Designing a minibinder for a phage tail assembly chaperone-like domain

A phenylalanine sits on a loop near the start of the target chain, just ahead of a helical stretch rich in leucine and isoleucine. This is our site on the phage tail assembly chaperone-like domain-containing protein of Thalassomonas actiniarum. Nothing here is measured: every structure and every effect on binding is a prediction.

Target sequence: MAFLSEILQEEINPDLIKLQCENFEQVRICREPLLAEADCLINKALDIGADTAEYRTYRQALRDITSVYNDAKTVIWPSKPM

Starting binder, a helical protein of 86 residues: SSEARMQRAKKKIATKYAKFATALLKVIASMPESKELRRLRSAVKRFRSRLIKLGKGEISVKEVVSALQELLAKAKEWDAYILANQ

Modelled complex:
């Protein structure tokens, strides 16, 4: 059973704090839990033989943020695949 | 422009979670009153209000994150209350 506090902490809070980034130090901080989640999704897919392509594309887009953008305030965060 | 794209991203997130907050308020409305429920409802309403203002560009994300932390505290009290009264 998912508790309300778990939904707020694990789903809503990360979505909001990534919108606060004013510099690339903050971008890297916000990116870390998203990369960990992407790795987890890929590992789950591998465990059951499911396709990983969308998750790997998402993970790579996250990795690329710091090279694609030259102003942290302009970062548009990639959307997590369903 | 990059400012316009960032505001659109804020509005998208704000709309998503304002809908969540509205749905939560409807669920809460059907529950027996308690001090834990009243506190939770107040925090949800405040969070929803901040999300709406964020989507309009009237406040910063920092203010919404603050409201979320207050809501999280009340949600933890609510979760504990529910477990104790199962």

Mutations always refer to the binder. Each design is made from, and compared with, the best so far, which we call the incumbent.

What happens with Y17L, L40I and L71I? Binder Tyr17 touches target Ile12 and hydrogen-bonds to target Asp15, while binder Leu40 and Leu71 meet target Leu4 and Leu8, respectively.

Result: Computed binding goes down, and no reliable pose emerges. Isoleucine branches close to the backbone and may fit these helices poorly, but we cannot single out a mutation.

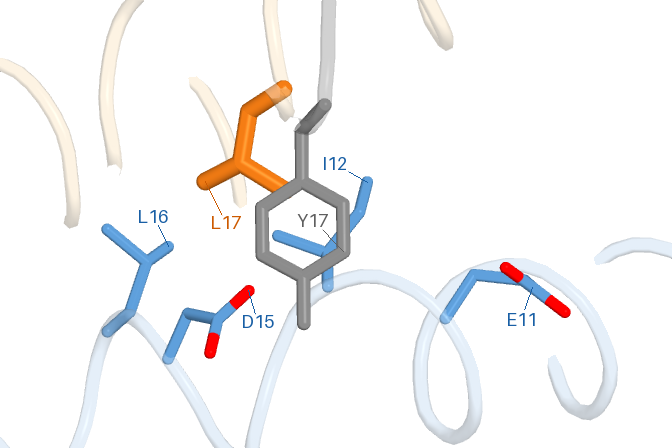
Y17L near target Ile12 and Asp15, with the old side chain gray, the new one orange and target residues blue. The close-ups each come from a single predicted structure, whose polar contacts are dashed; the text counts only contacts that most of the models share.

What about F20L, V61H and L72I? Binder Phe20 covers target Leu4, Ile7 and Ile12; binder Val61 meets target Leu19 and Gln20; binder Leu72 meets target Ser5, Leu8 and Gln9.

Result: The combination is computed to be unfavorable. Its placement is uncertain, so contacts offer no explanation.

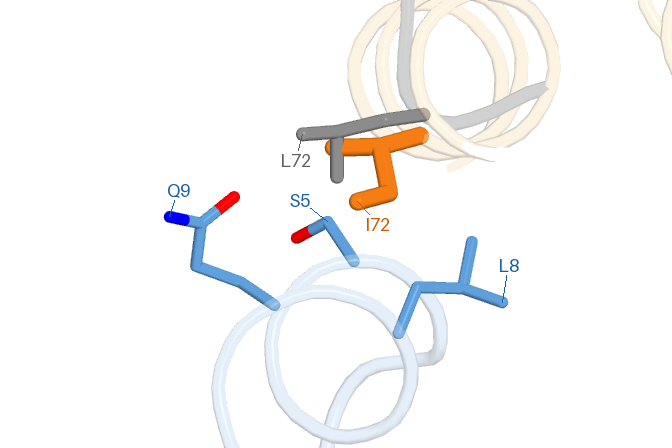
L72I, overlaid on the earlier pose, near target Ser5, Leu8 and Gln9.

Suppose Y17L comes with L68F and Q86R? Binder Leu68, in the third helix, touches target Leu8, Ile12 and Asn13, while binder Gln86 has no lasting contact.

Result: This design is predicted to bind much more tightly and becomes the incumbent, with all three mutations. Binder Phe68 spans target Leu8, Ile12 and Leu16. Binder Leu17 still touches target Ile12 and Asp15 without the hydrogen bond, and binder Arg86 stays free. The ring plausibly fills the greasy patch better, though its contribution is not isolated.

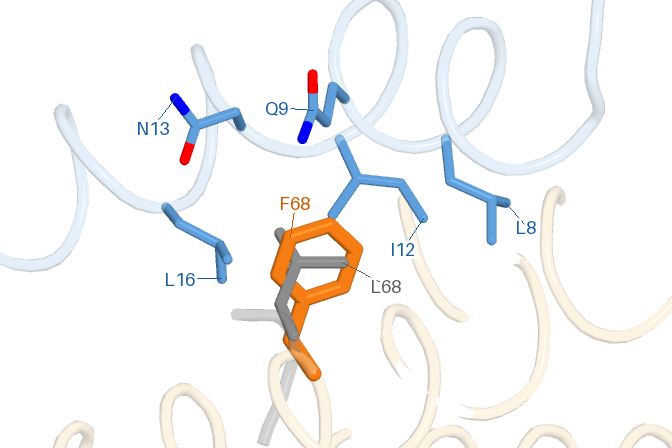
L68F near target Leu8, Ile12 and Leu16.

How do L17N and F68H fare, putting polar groups where the old side chains both touch target Ile12?

Result: Computed binding goes down sharply. Binder Asn17 hydrogen-bonds to target Asp15, but binder His68 loses target Leu8. The new bond probably cannot repay the lost hydrophobic cover.

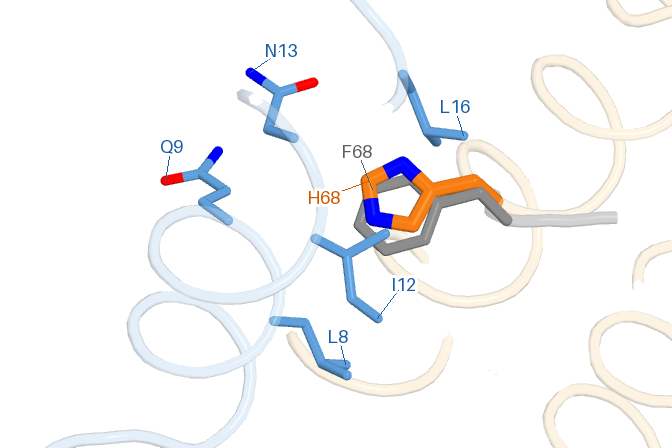
F68H near target Leu8, Ile12 and Leu16.

What do G55A, V61I and E63M do? Of the old residues, only binder Val61 steadily touches the target, at Leu19.

Result: The design is predicted to bind more weakly. Binder Ile61 adds target Gln20, and the other substitutions stay clear. Binder Ser2 loses its hydrogen bond to target Asp71, hinting at a disturbed first helix.

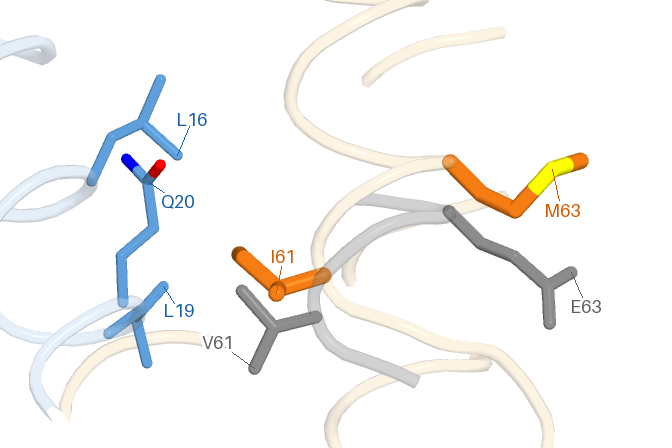
V61I and E63M, with target Leu16, Leu19 and Gln20.

Where do R5K, F68Y and A73E take us? Binder Arg5 rests against target Thr74, binder Phe68 covers the greasy patch, and binder Ala73 has no steady partner.

Result: The set is computed to be unfavorable. Binder Lys5 keeps target Thr74, and binder Glu73 stays free. Binder Tyr68 hydrogen-bonds to target Asn13 but gives up target Leu8, perhaps a poor exchange.

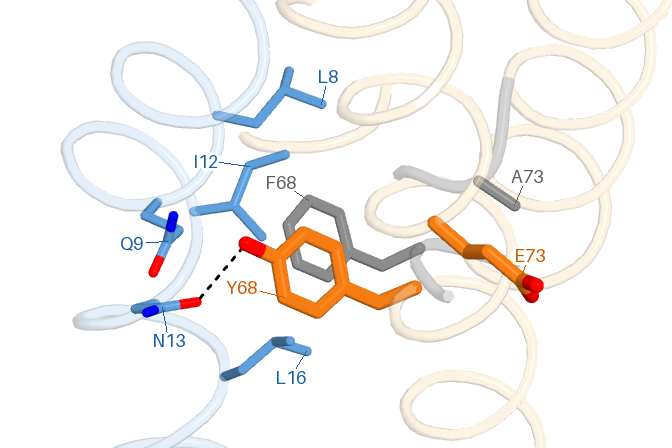
F68Y and A73E, with target Leu8, Ile12, Asn13 and Leu16.

And if F68Y, at that same patch, is paired only with G55A, away from the interface?

Result: Computed binding goes down again, with the same exchange of target Leu8 for Asn13. Although tyrosine is never tested alone, the repetition suggests that its hydroxyl draws the ring away from a useful contact.

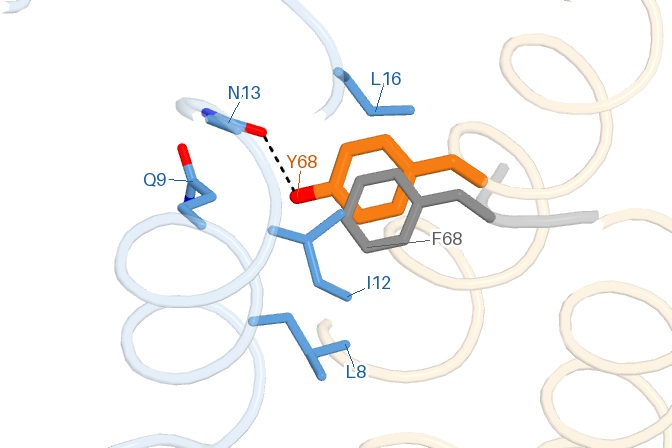
F68Y near target Leu8, Asn13 and Leu16.

What follows from A9F and P32K? Binder Ala9 touches target Thr74, and binder Pro32 lies in a loop without steady target contact.

Result: The pair is predicted to bind more weakly. Binder Phe9 reaches target Leu19, Ile76 and Trp77, but binder Ser2, Arg5 and Met6 lose their hold on target Asp71, Thr74 and Lys73. The ring may push the helix end away, or the loop may miss its proline.

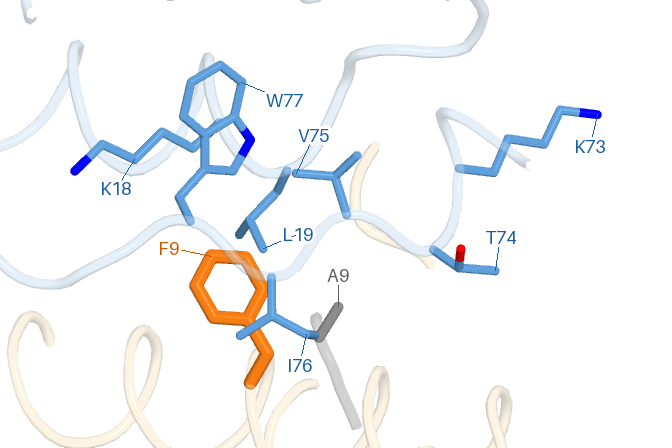
A9F near target Leu19, Thr74, Ile76 and Trp77.

What does V61I do alone, where the valine meets target Leu19?

Result: It is computed to be strongly unfavorable. The isoleucine adds target Gln20, but contacts along the binder's first helix vanish, including that of Lys16 with target Asp15. The extra bulk may wedge the partners apart.

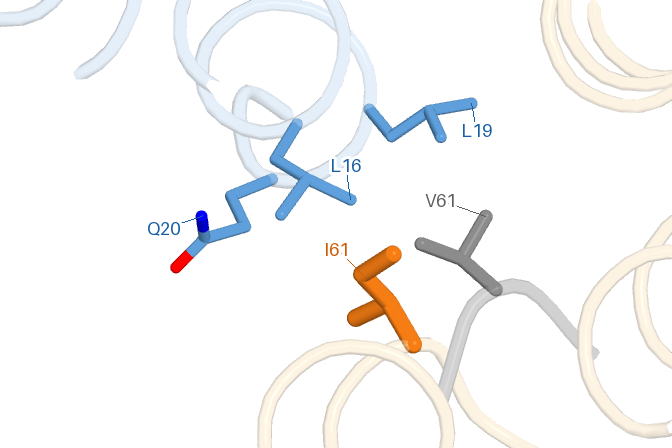
V61I near target Leu19 and Gln20.

How about K10F and K76T? Binder Lys10 lies against target Leu19, and binder Lys76 only grazes target Ser5.

Result: Computed binding goes up, and both mutations enter the incumbent. The partners are unchanged, but a ring likely suits target Leu19 better than a flexible, charged chain.

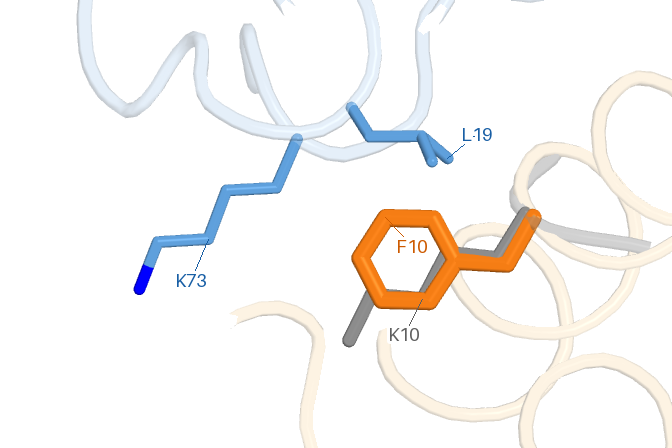
K10F near target Leu19 and Lys73.

What if F10K restores the lysine against target Leu19 while binder Thr76 stays?

Result: The design is predicted to bind far more weakly. The lysine still reaches target Leu19, but binder Ser2 and Arg5 lose target Asp71 and Thr74. This isolates binder Phe10 and points to it as the source of the preceding gain.

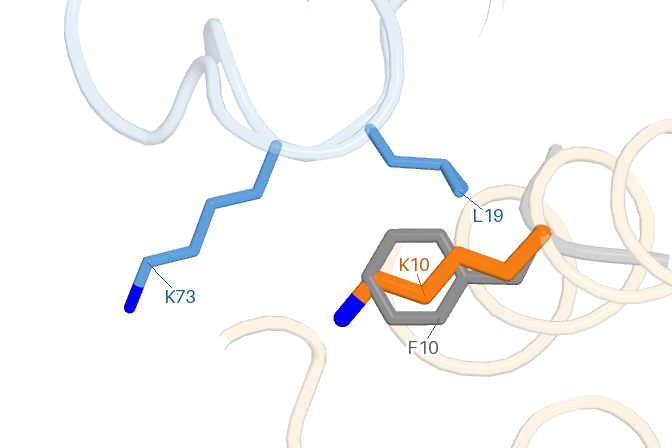
F10K near target Leu19 and Lys73.

What comes of L17Y, L83M and R86D? Binder Leu17 touches target Ile12 and Asp15, while binder Leu83 and Arg86 currently lack steady partners.

Result: Computed binding goes down steeply, leaving no dependable pose. Tyrosine was accommodated in the starting binder, so we cannot simply blame its return.

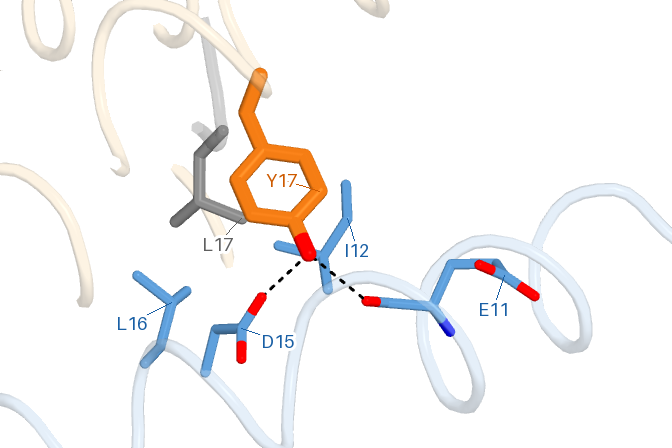
L17Y near target Ile12 and Asp15.

How does V61I behave now that binder Phe10 shares target Leu19 with the valine?

Result: It is computed to be unfavorable here too. The isoleucine keeps target Leu19, while binder Val65 loses target Gln20. Crowding would fit every isoleucine design at this position.

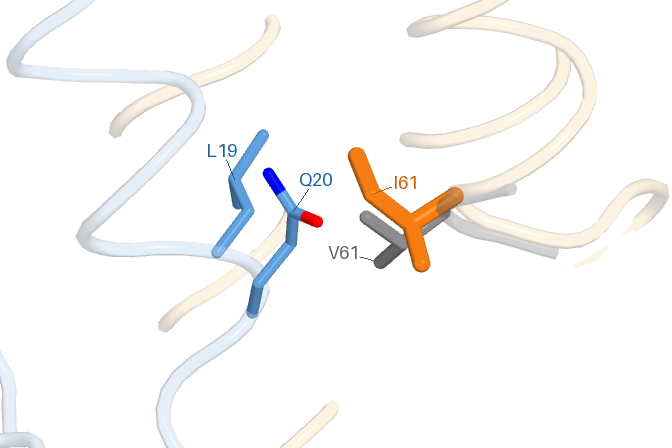
V61I beside target Leu19 and Gln20.

What is the effect of L71Y, where the old leucine meets target Leu8?

Result: The design is predicted to bind much more weakly and cannot be placed with confidence. A bulky ring with a polar tip may not fit this nonpolar spot.

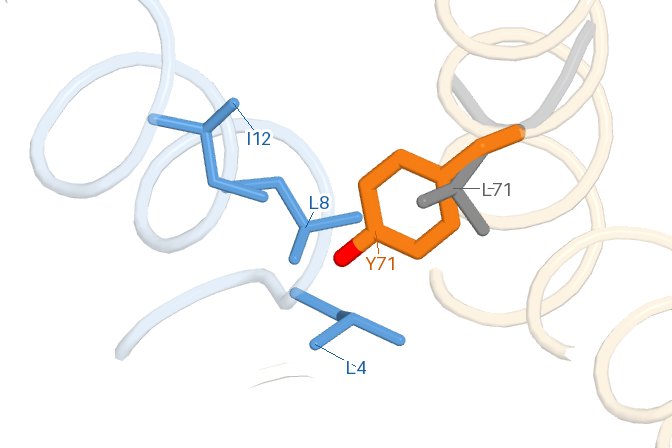
L71Y, overlaid on the earlier pose, near target Leu4, Leu8 and Ile12.

What about F47M, in the second helix, where the phenylalanine touches target Ile12?

Result: It is computed to be highly favorable and joins the incumbent. Binder Met47 has no steady target contact, but the pose shifts. Binder Ile13 and Lys16 gain target Ile12, and the lysine hydrogen-bonds to the backbone of target Glu11, while contacts with target Asp71, Lys73 and Thr74 disappear. Removing the rigid ring may let the helices settle differently.

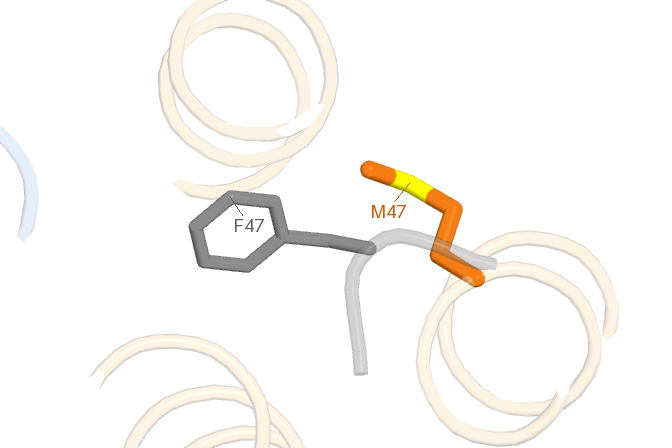
F47M, with the old binder overlaid on the new pose and no target residue near enough to draw.

What does T76Q do, where the threonine just brushes target Ser5?

Result: Computed binding is essentially unchanged, so the threonine stays. The glutamine skims target Ser5 and Cys40, and binder Ser2 gains a hydrogen bond to target Glu22. Position 76 seems too peripheral to matter much.

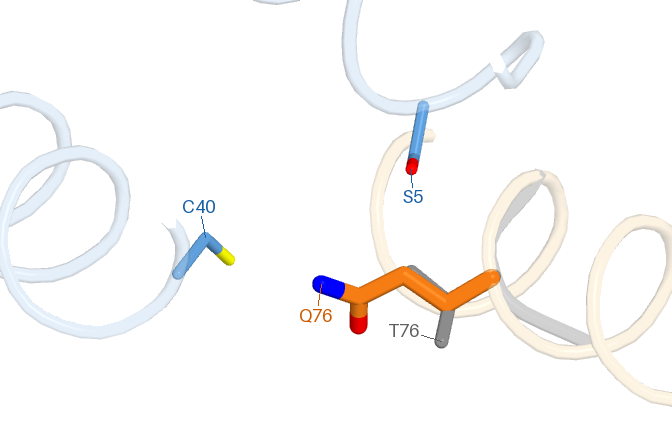
T76Q near target Ser5 and Cys40.

How do F20H and A75I fare? Binder Phe20 now covers target Leu4 and Leu8, and binder Ala75 sits against target Leu4 and Ser5.

Result: Together they are computed to be very unfavorable, with no trustworthy pose. Either polarity among the leucines or bulk in a tight space could be responsible.

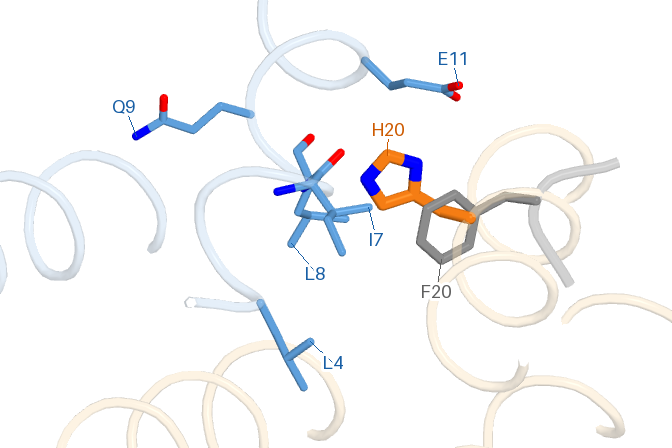
F20H near target Leu4, Ile7 and Leu8.

The best design overall is the incumbent carrying K10F, Y17L, F47M, L68F, K76T and Q86R. It has a confidently modelled interface and is predicted to bind far more tightly than the start.

Final sequence: SSEARMQRAFKKIATKLAKFATALLKVIASMPESKELRRLRSAVKRMRSRLIKLGKGEISVKEVVSAFQELLAKATEWDAYILANR

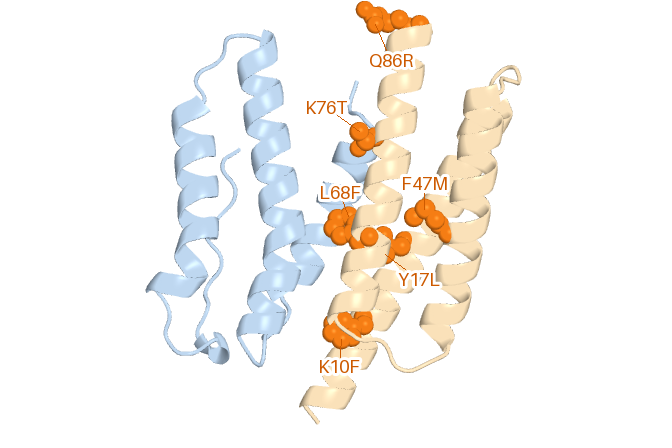
The final complex, with the target pale blue, the binder pale orange and side chains that differ from the start as orange spheres.

What, then, does this target want? The predictions favor nonpolar cover for its Leu4, Leu8, Ile12 and Leu16, supplied by binder Leu17, Phe20, Phe68, Leu71, Leu72 and the small Ala75. They favor phenylalanine at binder position 10, against target Leu19, and methionine over phenylalanine at 47. Binder Val61 and Val65 end up against target Ile29. Polar contacts frame this core: binder Lys12 and Lys16 form salt bridges with target Asp15, and binder Asp79, beside target Phe3, hydrogen-bonds to target Ser5 and the neighboring backbone.

The predictions argue against isoleucine at binder position 61 and tyrosine at 71. Less firmly, because those mutations came in groups, they discourage polar rings at 20 and 68, and trading hydrophobic cover for a new hydrogen bond.